User: The target is the HMG box domain-containing protein from Diversispora epigaea: MSTKKKVETIIVKFSPKIGIQVPVPTLDYIRQNNLDSMSNRSDTFFYNAAYMLFFNTLQKSVRTNSKIQDNNLALASVIAWRKASNEYRLEFARLAREVGIDN

The starting binder is a nanobody, numbered sequentially along its chain: EVQLVESGGGLVQPGGSLRLSCTASGMISSVLASGWYRQAPGNQRELAATINMFGFKIYADSVKGRFTISRDKNTVYLQMNSLKPEDTAVYYCHLFIEVSDDTFENYWGQGTQVTVSS

Structure prediction before any mutation:
């Protein structure tokens, strides 16, 4: 029996020269950084909790890097999320259930 | 092909409001993001607001708290409140579409003029 899960990291590209690594965060990291916040989403029709955690994780990483503007997040995140493996997306779905935002 | 029909621009006094709309027709099942860019004379076109296929919104710092983007089916709206002279620009509806695996296209409206002047 493995003693730890494989940690998957993707790179979200904002330009040919600028990419941000986005590992699957731990539950503690999510809670310490309020990555379960819903402030950036529409509250009605297009809710996707797994994507929300991914977006907030990416946004946190971007905000710690002064070379990347937030206005590129909406598009870069969708492209990266669609290209990510099923395993990567399922990890975020599991985390969303564990923090209680998967409705 | 995708076609974009924009409306809602015009002349308004500082502090006024305008609501832009952009209706897309054609094949739109693969729209990854939609929004509004603006261009003042002599400047580069810049993002004002965008909303992606998951409903996440991003605003330029200069419009946060004053502009609100929303989407209803094939129509994207930009509610512009507390307008300032520096908001004067041509506003372009923008769609970003994945047309095939790893192939993307940008579609632009014809632009609508917004003028904020006393």

All structures and binding effects here are computed predictions, not experimental measurements.

How would you characterise the impact of L32M/F56I on the bound state?

Reply: It is predicted to be stabilised. In CDR1, Met32 rests against the target's Val78 and Arg82, as leucine did. In CDR2, Ile56 keeps phenylalanine's contacts with target Asn40, Tyr51, Met52 and Phe55 and adds Ala74. A compact, branched side chain may fit this largely hydrophobic patch better, though either replacement could be responsible. Both enter the parent sequence.

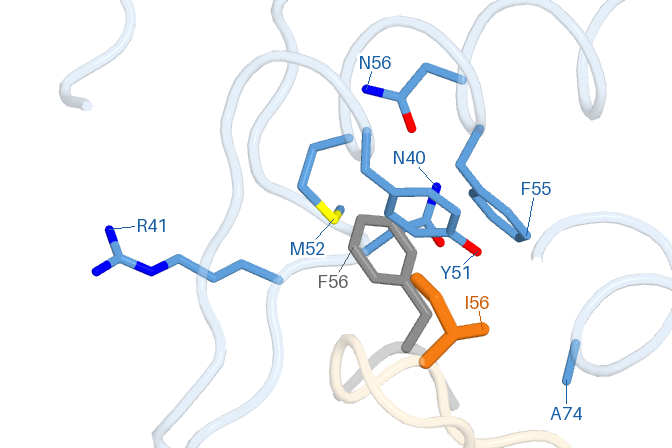
F56I near target Tyr51, Met52, Phe55 and Ala74, with the old side chain gray, the new one orange and target residues blue. Each close-up shows one of several predicted models, with close polar atoms joined by dashes; a bond that most other predictions lack is treated as absent in the text.

User: Is I51S/G55T expected to increase affinity?

Reply: No, a decrease is expected. CDR2 position 51 hardly reaches the target either way. Gly55 only grazed target Ser42 and Thr44, whereas threonine hydrogen-bonds to Ser42 and meets Phe46. Those gains don't explain the decline; perhaps the loop needs glycine's flexibility.

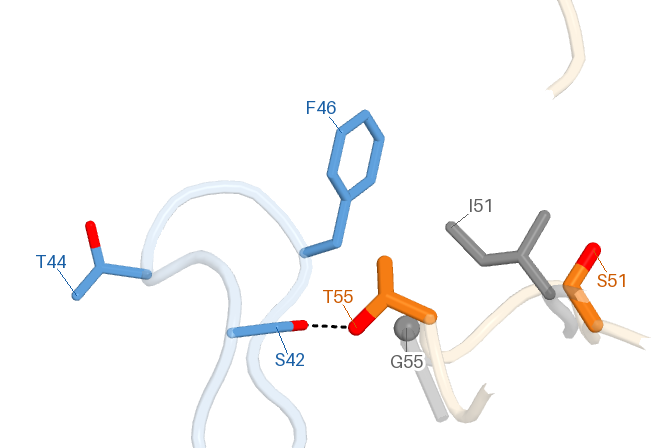
G55T/I51S with target Ser42, Thr44 and Phe46.

User: Does G55N/I56F reduce the binder's affinity?

Reply: Yes, the predicted affinity falls. Asn55 makes a backbone hydrogen bond with target Ser42, while restoring Phe56 gives up that position's contact with target Ala74. This fits a preference for Gly55, Ile56 or both, and the parent sequence keeps them.

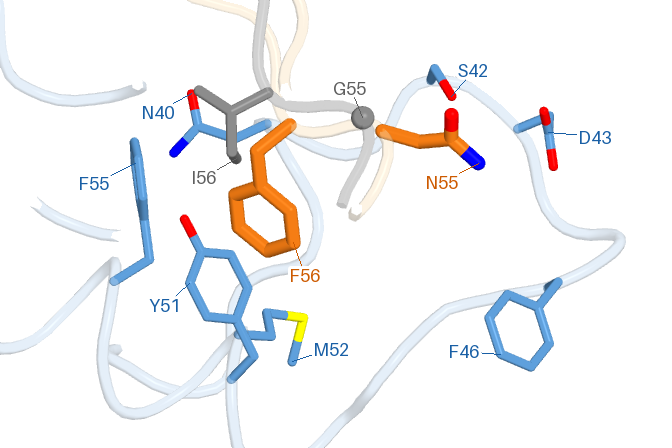
I56F/G55N with target Ser42, Tyr51, Met52 and Phe55.

User: With F54N/F96E, would you call the binder stronger or weaker?

Reply: Much weaker in the predictions, with no reliable bound arrangement. In the parent sequence, CDR2's Phe54 lies against target Asn48, Tyr51, Val78 and Trp81, and CDR3's Phe96 covers Leu75 and Ile79. Polar or charged replacements probably suit these greasy surfaces poorly.

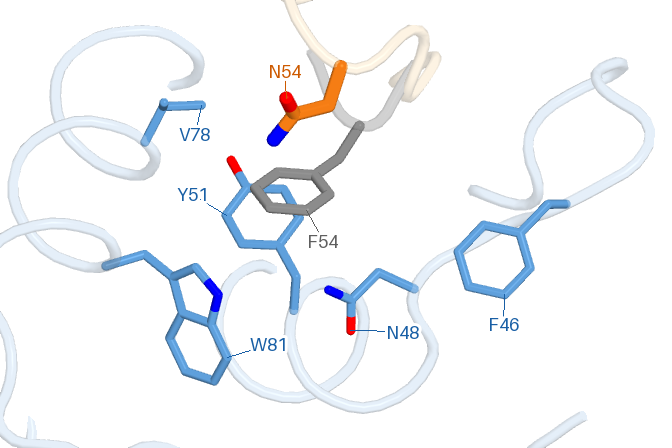
F54N with target Asn48, Tyr51, Val78 and Trp81.

User: How does F54I/F96M affect the bound state?

Reply: It is predicted to be greatly destabilised, and again the binder cannot be placed with confidence. Both replacements are hydrophobic, so greasiness alone seems insufficient. A flat ring may matter at one or both positions.

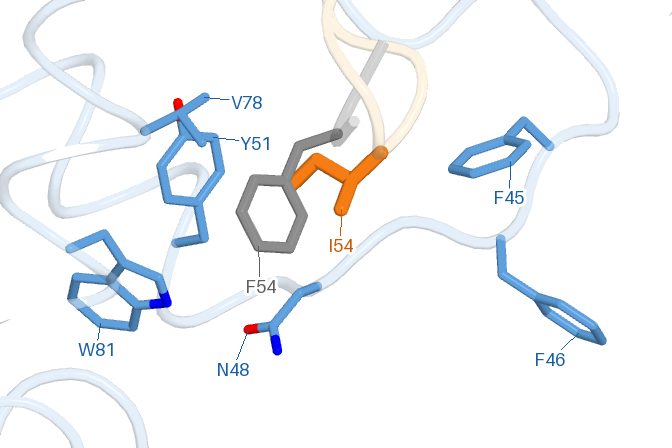
F54I with target Tyr51, Val78 and Trp81.

User: Should F54W/D101N increase affinity?

Reply: No, a large decrease is expected. Trp54 still meets target Tyr51, Val78 and Trp81 but loses Asn48, and the binder's Asn52 loses its hydrogen bond to Ala74's backbone. In CDR3, neutralising Asp101 removes a salt bridge with target Arg82. The bulkier ring, the missing charge or both could be costly.

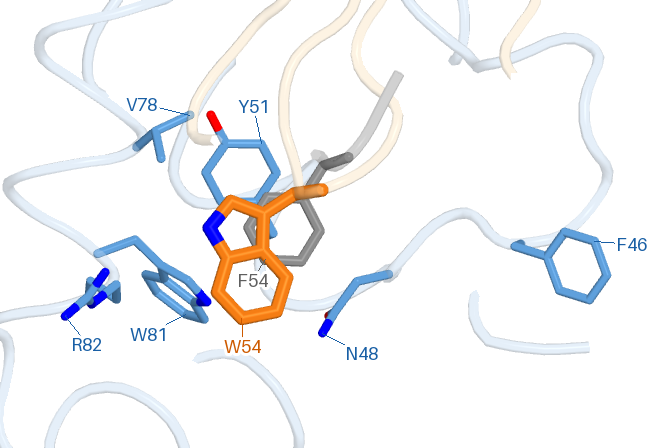
F54W with target Asn48, Tyr51, Val78 and Trp81.

User: Does F54S/I56L lower affinity?

Reply: Yes, it is predicted to. Little Ser54 retains only target Tyr51, and Leu56 loses Asn40. New hydrogen bonds, from binder Ser30 to target Arg82 and binder Tyr37 to target Asn71, apparently cannot compensate. Why this costs less than the earlier pairs involving position 54 is unclear.

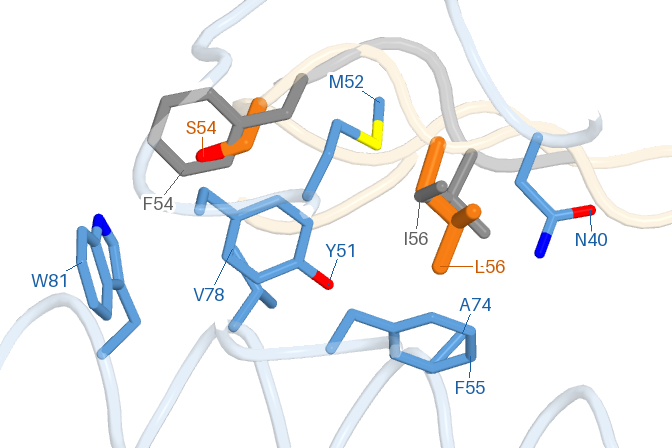
I56L/F54S with target Asn40, Tyr51, Val78 and Trp81.

User: Would I58V/D102N give a stronger or weaker binder?

Reply: Neither; predicted binding is comparable to before. CDR2's Val58 keeps isoleucine's contact with target Asn71 and adds Ala74, while CDR3 position 102 only brushes Lys83 before and after. These conservative replacements seem tolerated, but the parent sequence stays unchanged.

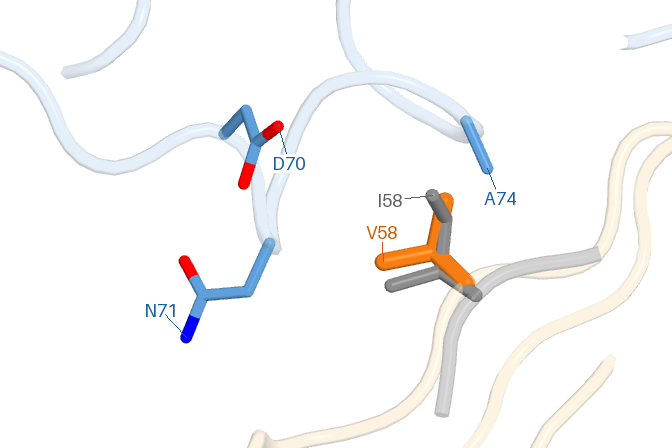
I58V with target Asp70, Asn71 and Ala74.

User: What does I51T/F54L do to the bound state?

Reply: It is predicted to destabilise it severely, leaving no dependable complex. Binder Ile51 only skimmed target Thr44, so losing Phe54's ring beside target Tyr51 and Trp81 is the likelier cause, though this pair cannot prove it.

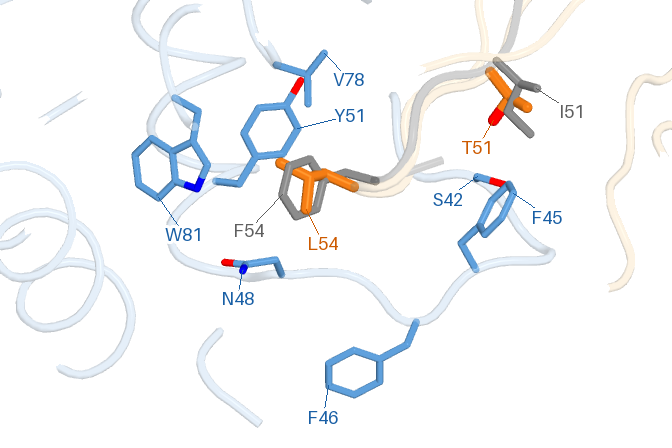
F54L/I51T with target Tyr51, Val78 and Trp81.

User: Is M32F/F54L expected to raise affinity?

Reply: No, a steep drop is expected, without a credible binding mode. A rigid ring may fit against target Val78 and Arg82 less easily than flexible Met32. However, F54L recurs, and every pair that removes the binder's Phe54 has fared worse.

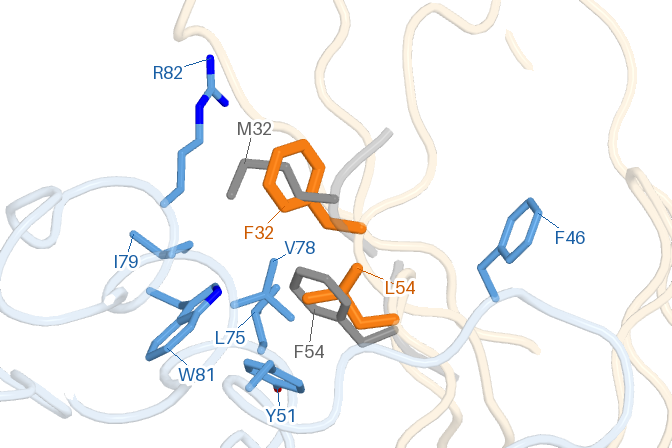
F54L/M32F with target Tyr51, Val78, Trp81 and Arg82.

User: Does A33Q/F104Y reduce affinity?

Reply: No, it raises the predicted affinity. CDR1's Ala33 scarcely reached target Leu75, and the longer glutamine settles against it. In CDR3, Tyr104 keeps phenylalanine's contact with target Ile79 but not Lys83, and binder Phe96 also slips off Ile79. Better coverage of Leu75 is a plausible, though unisolated, cause. Both replacements join the parent sequence.

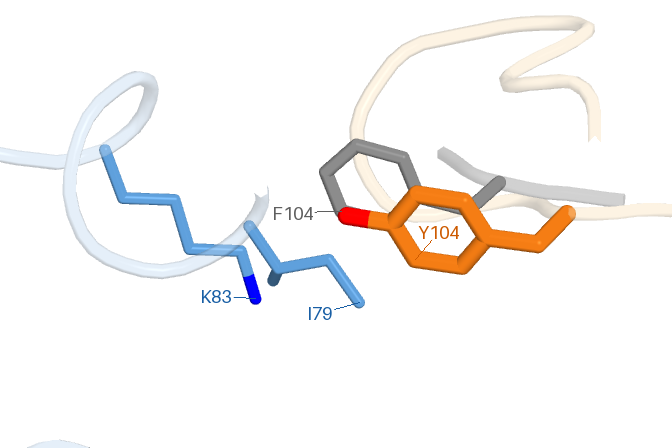
F104Y with target Ile79 and Lys83.

User: Would you call the binder stronger or weaker with I56P/I58L?

Reply: Far weaker by prediction, with no trustworthy placement on the target. Ile56 was nestled against target Tyr51, Met52, Phe55 and Ala74, and Ile58 against Ala74. Proline restricts the backbone and lacks an amide hydrogen, so it may distort CDR2; leucine's share is unknown.

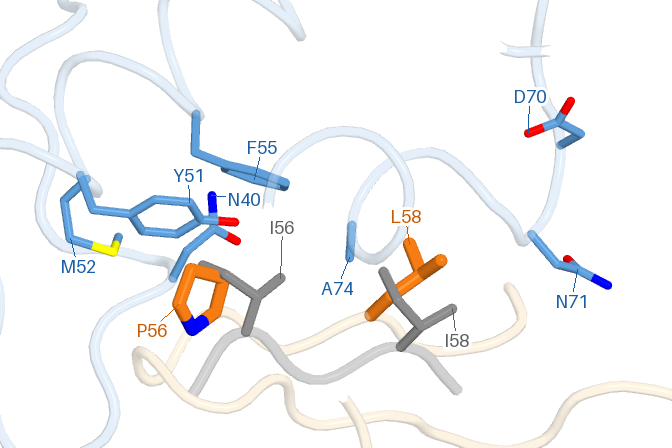
I56P/I58L with target Tyr51, Met52, Phe55 and Ala74.

User: How would you characterise the effect of N52H/D102Y on the bound state?

Reply: It is predicted to be strongly destabilised. CDR2's Asn52 hydrogen-bonds to both target Tyr51 and the backbone of Ala74; histidine keeps only the Tyr51 bond. Asp102, which forms a salt bridge with target Lys83 in the current parent sequence, becomes a tyrosine that merely leans on it. Either loss may contribute.

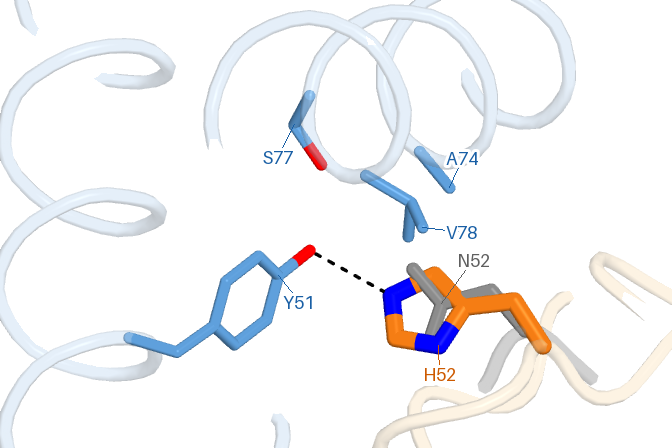
N52H with target Tyr51, Ala74 and Val78.

User: Is I51T/F96H expected to increase affinity?

Reply: Yes, an increase is expected. Position 51 has no stable target contact before or after, and His96 stays on target Leu75, as phenylalanine did. Binder Gln33 gains hydrogen bonds to the backbone of target Asn71 and Leu75, and framework Tyr37 gains one to Asn71, although some packing is lost elsewhere. A smaller, more polar ring may allow this network to form. Both replacements enter the parent sequence, and tolerance of I51T here points further to F54L in their earlier pairing.

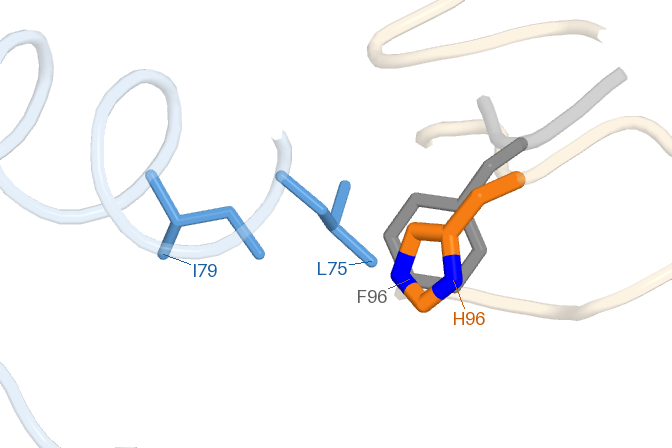
F96H with target Leu75 and Ile79.

User: Does S30I/N52S reduce affinity?

Reply: Yes, a reduction is predicted. CDR1 position 30 remains at the fringe of target Arg82. The shorter Ser52 loses asparagine's hydrogen bonds to target Tyr51 and Ala74 and only grazes Val78, which is the likelier explanation.

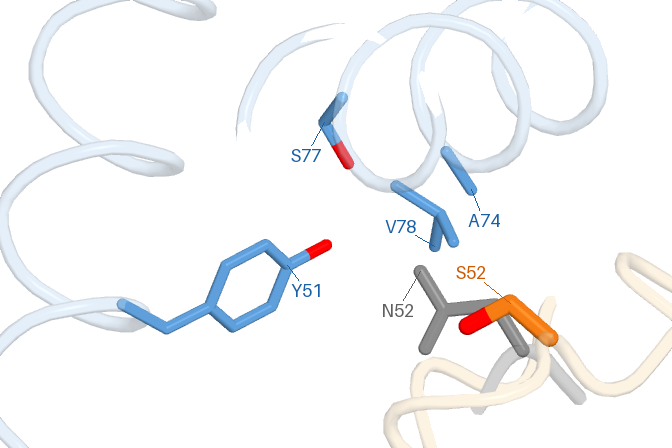
N52S with target Tyr51, Ala74 and Val78.

User: Would S30A/T50P make the binder stronger or weaker?

Reply: Much weaker in the predictions, which yield no convincing complex. Binder Ser30 and Thr50 have only glancing contact with target Arg82 and Asn71 respectively, so lost contacts explain little. Proline may disrupt the strand leading into CDR2.

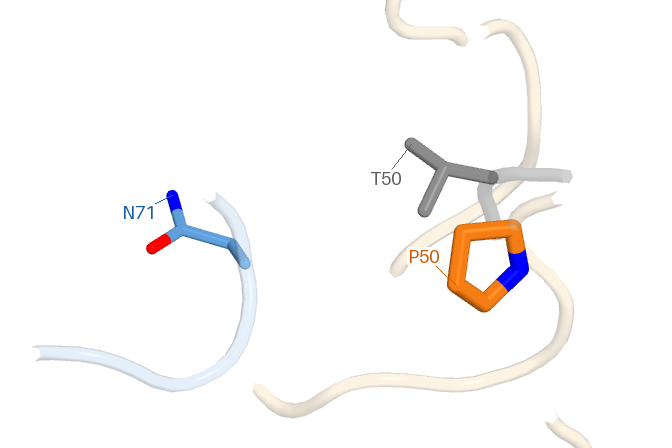
T50P with target Asn71.

User: Which design is best overall, and what does this target want?

Reply: The best carries L32M/A33Q/I51T/F56I/F96H/F104Y and is predicted to bind far better than the start, with a confidently modelled interface: EVQLVESGGGLVQPGGSLRLSCTASGMISSVMQSGWYRQAPGNQRELAATTNMFGIKIYADSVKGRFTISRDKNTVYLQMNSLKPEDTAVYYCHLHIEVSDDTYENYWGQGTQVTVSS

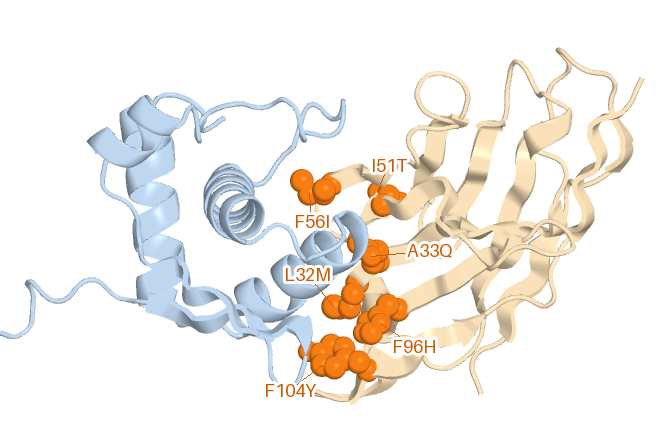
The whole final complex, with the target pale blue, the binder pale orange and side chains that differ from the start as orange spheres.

Since every round pairs replacements, individual preferences remain inferences. The predictions favor a CDR2 with Phe54 against target Tyr51, Val78 and Trp81, branched hydrophobic Ile56 against Tyr51, Met52, Phe55 and Ala74, and Asn52 hydrogen-bonding to Tyr51 and Ala74's backbone.

Along the target helix from Asn71 to Arg82, they favor flexible Met32 over Val78, the rings of His96 and Tyr104 on Leu75 and Ile79, and hydrogen bonds from Gln33 and Tyr37 around Asn71. Binder Glu98 supplies an acidic partner for target Arg82, while positions 51 and 58 allow some variation.

They argue against replacing the binder's Phe54, Asn52 or Gly55, introducing proline at 50 or 56, and removing acidic residues that form salt bridges with the target's Arg82 or Lys83.